The surface covered by this nanobody included a strand bearing an exposed phenylalanine, an acidic loop, and a helix on which aspartates alternated with small side chains. It belonged to a protein annotated as a HicA-family addiction module toxin from a Synergistaceae bacterium.

Target sequence: MKSSEIIKILESDGWYWVNTVGSHHHFKHPTKPGRRRLHMEKDIRIYPALLSEDGKYVCVRFPDLPGCNTFGEDYADAIASAKDALGGHLLCMEEDNDPIPSPTPVNKLQPEEDEIAVLIDVRMDILREEERKKSVSKNVTIPAWLNKMAMEHKINFSSALQETLRDRLGV

Starting nanobody: DVQLQESGGGLVQAGGSLRLSCAASGSISSLHKMGWWRQAPGKEREFVARILNGTSTRLADSVKGRFTISIDSAENTLALQMNRLKPEDTAVYYCFAFSSGLYWGQGTQVTVSS

All structures and binding effects described here were inferred by computation, not observed. Residues are numbered sequentially along each chain, without an antibody numbering scheme. Each design was compared with the current lead, initially the starting nanobody.

## Design 1: His32, Lys33 and Leu102

Mutating the binder's His32 to Thr, Lys33 to Gly and Leu102 to Phe was predicted to impair binding severely. In CDR1, His32 had hydrogen-bonded to target Thr70 and Asp84, while Lys33 had bonded to target Ser81 and the Phe71 backbone and formed a salt bridge with Asp77. Leu102, in CDR3, had rested against Phe71. The variant could not be placed reliably, and no single mutation could be blamed.

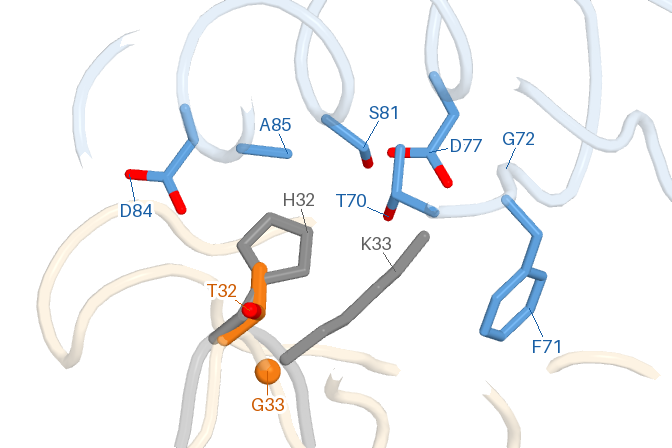
His32 to Thr and Lys33 to Gly are overlaid on the earlier pose, with old side chains gray, new ones orange and target residues, including Thr70, Phe71, Asp77 and Asp84, blue. In every panel, a dashed line is a polar contact in that particular model; the text goes by what most predictions agree on, which may be fewer bonds.

## Design 2: Phe98

Predicted affinity fell sharply on changing Phe98 to Leu in CDR3. The ring had lain along target Asn69, Thr70 and Phe71, and no dependable pose emerged without it. Leucine is also hydrophobic, so the broad, flat shape of phenylalanine probably mattered.

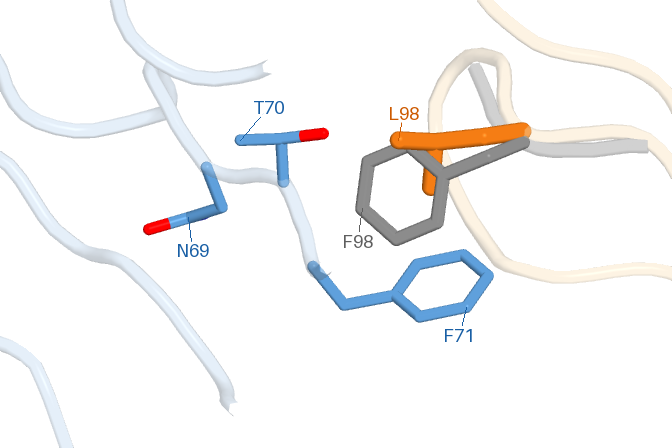
Phe98 to Leu is overlaid on the earlier pose beside target Asn69, Thr70 and Phe71.

## Design 3: Leu52

Leu52 to Asp, in CDR2, was predicted to be strongly deleterious. Leucine had sat against Ser81 on the target helix, whereas the variant's placement was uncertain. A lost nonpolar fit was a plausible cause, perhaps compounded by bringing negative charge to an acidic surface.

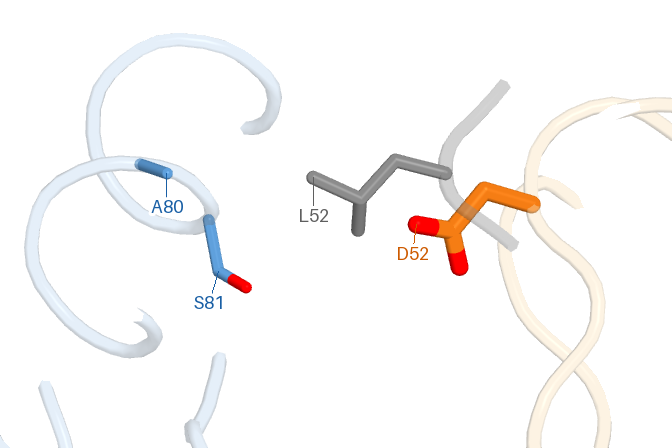
Leu52 to Asp is shown with target Ala80 and Ser81.

## Design 4: Leu52

With Leu52 to Ser, the modelled interface deteriorated greatly. No clear binding mode remained. Serine is uncharged, which suggested that losing leucine's bulk against target Ser81 was damaging even without repulsion.

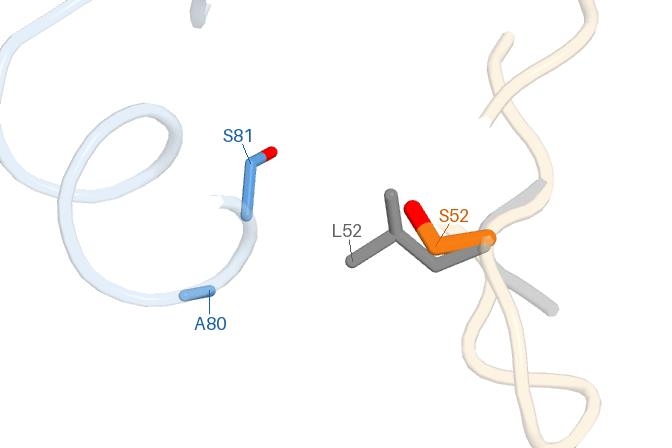
Leu52 to Ser is superimposed on the earlier pose near target Ala80 and Ser81.

## Design 5: Leu52

Changing Leu52 to Phe was predicted to impair binding heavily. The new contacts could not be assigned, but a rigid ring may have been too large for the space leucine occupied beside target Ser81. Hydrophobicity alone appeared insufficient.

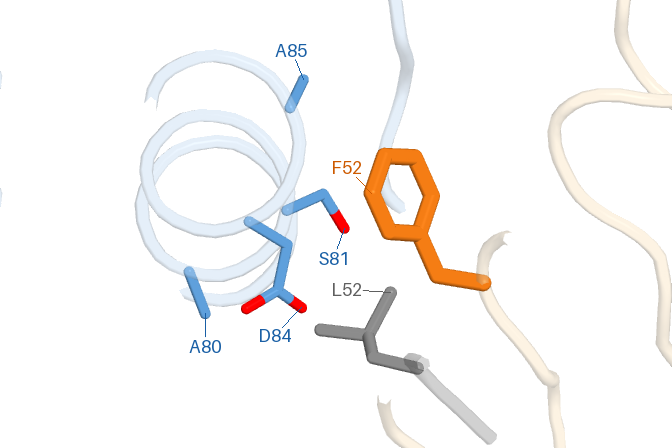
Leu52 to Phe appears beside target Ala80, Ser81, Asp84 and Ala85.

## Design 6: Phe96

Phe96 to Arg, in CDR3, brought a steep fall in predicted affinity. Phe96 had joined binder Phe98 and Leu102 around target Phe71. The variant had no convincing pose, possibly because a charge is costly to bury in such a nonpolar cluster.

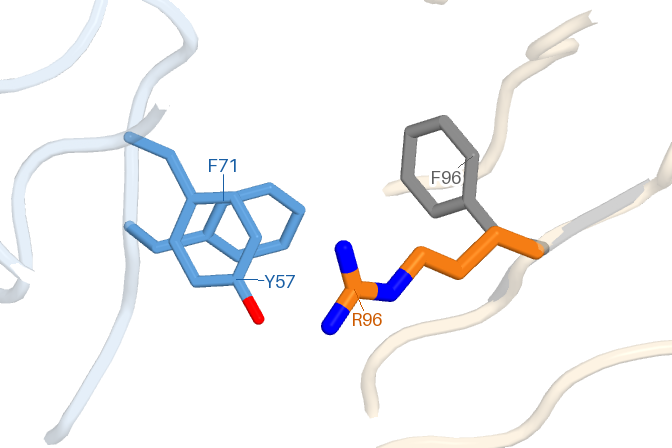
Phe96 to Arg is overlaid on the earlier pose with target Tyr57 and Phe71.

## Design 7: Arg58

The CDR2 mutation Arg58 to Gly was predicted to be highly deleterious. Arginine had formed salt bridges with target Glu73 and Asp74 and leaned against Asp77. Glycine offers neither charge nor reach, which may explain why the complex became poorly defined.

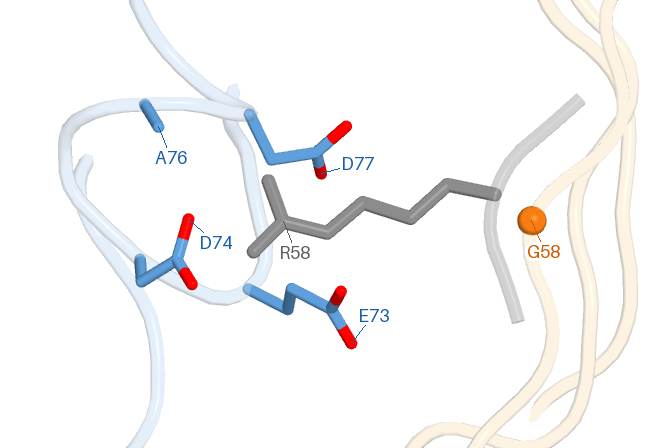
Arg58 to Gly is shown with target Glu73, Asp74 and Asp77.

## Design 8: Thr57

Thr57 to Ile, in CDR2, was predicted to improve binding, and this design became the current lead. Neither side chain touched the target consistently. Elsewhere, binder Asn53 gained a hydrogen bond and packing with target Asp84, and binder Arg58 gained a salt bridge with Asp77. Isoleucine may have acted indirectly, by adjusting how the loop sat.

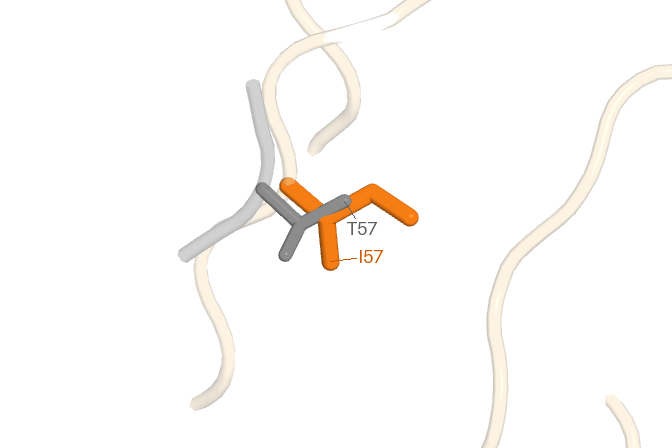
Thr57 to Ile is shown with no target residue close enough to draw.

## Design 9: Asn53, Gly54 and Thr55

Asn53 to Arg, Gly54 to Ser and Thr55 to Gly were introduced together in CDR2, and predicted affinity rose. All three were carried forward.

Position 53 exchanged its contacts with target Asp84 for a salt bridge with Glu131, although this put it near the target's like-charged Lys134. Ser54 took over at Asp84, hydrogen-bonding through both backbone and side chain where glycine had made no steady contact. Position 55 had no lasting partner before or after. Binder Trp37 lost its packing against target Glu73, and binder Arg58 its bridge to Asp77. The new bonds plausibly outweighed these losses, but the mutations' contributions could not be separated.

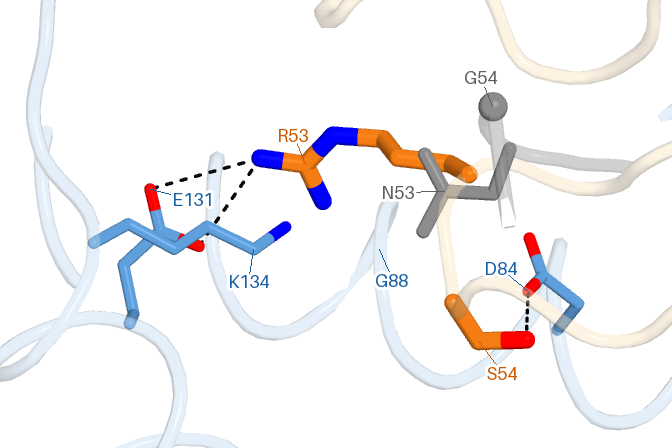
Asn53 to Arg and Gly54 to Ser are shown with target Asp84, Gly88, Glu131 and Lys134.

## Design 10: Ser56

After Ser56 to Asn, the modelled interface improved, making this design the current lead. This CDR2 position made no steady target contact in either form, and binder Arg58 lost its salt bridge with target Glu73. The contacts did not explain the gain.

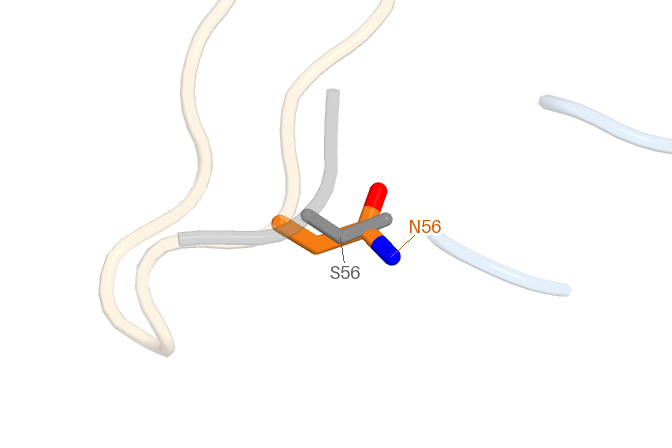
Ser56 to Asn appears without target residues, none being near enough to draw.

## Design 11: Phe98

Phe98 to Arg was predicted to impair binding greatly. The ring had still been covering target Asn69, Thr70 and Phe71, and the variant could not be positioned with confidence. A flexible, charged side chain probably could not reproduce that fit.

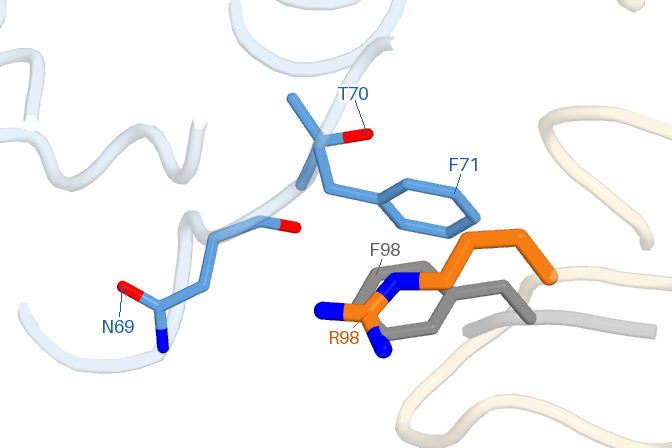
Phe98 to Arg is shown beside target Asn69, Thr70 and Phe71.

## Design 12: Leu52

With Leu52 to Ile, predicted affinity fell steeply. In the current lead, leucine lay against target Asp84, and isoleucine did too. Binder Arg53, however, lost its salt bridge with target Glu131. In exchange, binder Lys33 bridged to target Asp77, and binder Trp37 and Arg58 regained contacts with Glu73. Branching closer to the backbone may have shifted CDR2, though the contacts hardly accounted for so large a decline.

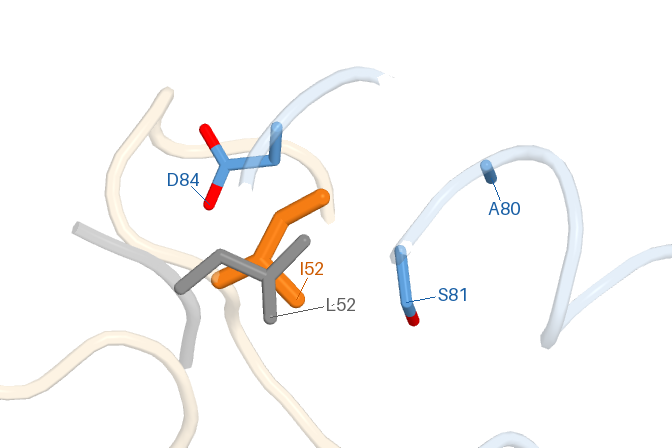
Leu52 to Ile appears with target Ala80, Ser81 and Asp84.

## Design 13: Lys33

Lys33 to His was predicted to be severely deleterious. Lysine had lain against target Phe71 while hydrogen-bonding to its backbone and to Ser81. No trustworthy pose was found with histidine, which is shorter, mostly uncharged and probably unable to span those partners.

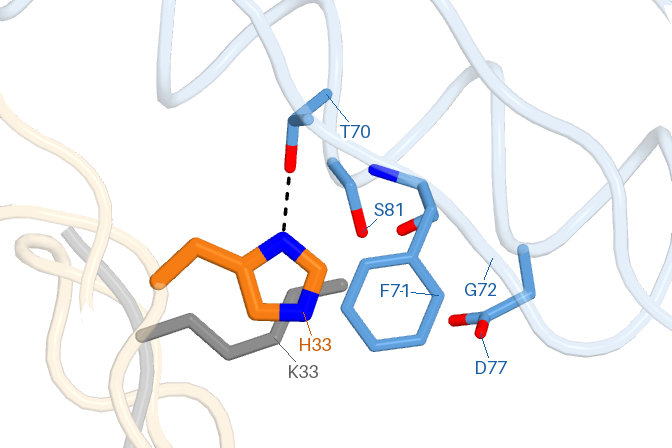
Lys33 to His is shown among target residues including Phe71, Asp77 and Ser81.

## Design 14: Leu31, Arg58 and Gly101

When Leu31 to Phe, Arg58 to Tyr and Gly101 to Thr were combined, the modelled interface deteriorated sharply. The variant's placement was unresolved. Leu31 in CDR1 and Gly101 in CDR3 had lacked steady contacts, whereas Arg58 had paired with target Asp74 and touched Asp77. Losing that charge would fit design 7, but the other mutations may have contributed.

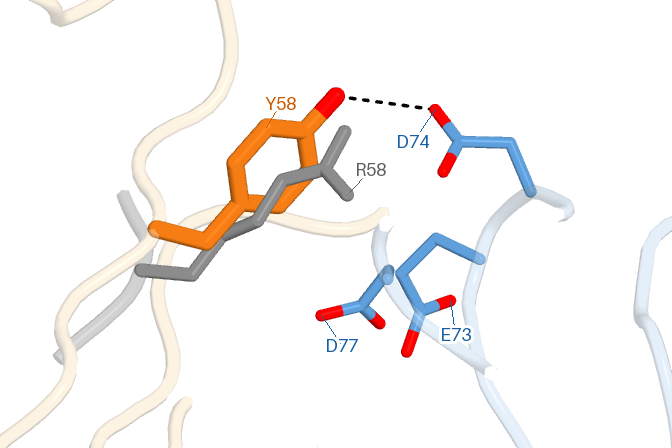
Arg58 to Tyr is shown near target Glu73, Asp74 and Asp77.

## Design 15: His32, Arg50 and Phe98

Together, His32 to Gln, Arg50 to Thr and Phe98 to Tyr were predicted to impair binding badly. Gln32 kept the hydrogen bond to target Thr70 and added one to the Asn69 backbone, but lost the bond to Asp84 and most of histidine's packing. In CDR2, Thr50 only grazed target Asp77, where arginine had made a salt bridge. Tyr98 preserved the ring's contacts and also bonded to the Asn69 backbone. Weaker engagement of the two aspartates was a plausible cause, though no mutation was isolated.

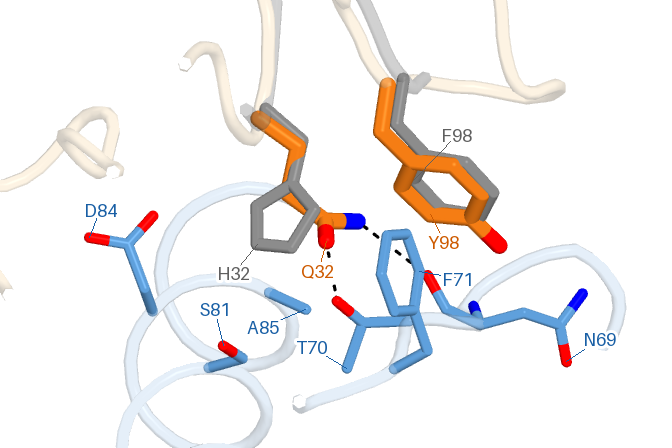
His32 to Gln and Phe98 to Tyr appear with target residues including Asn69, Thr70, Phe71 and Asp84.

## Design 16: Leu52

Leu52 to Tyr produced a large fall in predicted affinity. Leucine's contact with target Asp84 gave way to an uncertain pose. Like phenylalanine, tyrosine may have been too bulky to fit against the helix.

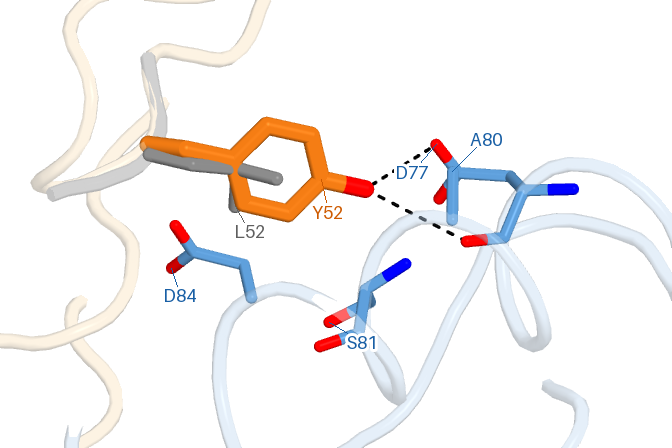
Leu52 to Tyr is shown with target Asp77, Ala80, Ser81 and Asp84.

## The final lead and the target's preferences

Design 10 was the best overall: DVQLQESGGGLVQAGGSLRLSCAASGSISSLHKMGWWRQAPGKEREFVARILRSGNIRLADSVKGRFTISIDSAENTLALQMNRLKPEDTAVYYCFAFSSGLYWGQGTQVTVSS

It carried Asn53 to Arg, Gly54 to Ser, Thr55 to Gly, Ser56 to Asn and Thr57 to Ile, all in CDR2. It was predicted to bind far better than the starting nanobody, with moderate confidence in the modelled interface.

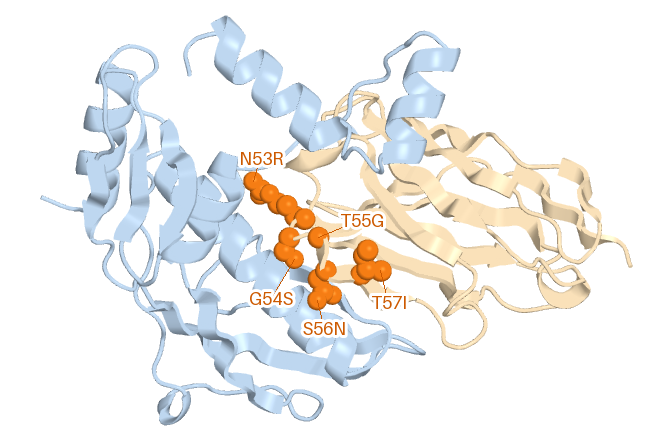
The final complex is shown with the target pale blue, the binder pale orange and side chains that differ from the start as orange spheres.

The predictions favored a binder that covered target Phe71 with nonpolar side chains and met the surrounding acids with positive charges and hydrogen-bond donors. On the binder, this meant Phe98 and Leu102 at the strand, with Phe96 retained although its direct contact did not persist. His32 and Lys33 linked strand to helix, while Arg50 and Arg58 paired with target Asp77 and Asp74. Arg53 and Ser54, favored as part of a group, engaged target Glu131 and Asp84. At binder position 52, leucine was preferred to every alternative tried, even its isomer.

The predictions argued against removing the binder's basic contacts, replacing its interface phenylalanines with arginine, or reshaping Leu52. They favored keeping that core intact and varying the neighbouring stretch of CDR2, positions 53 to 57.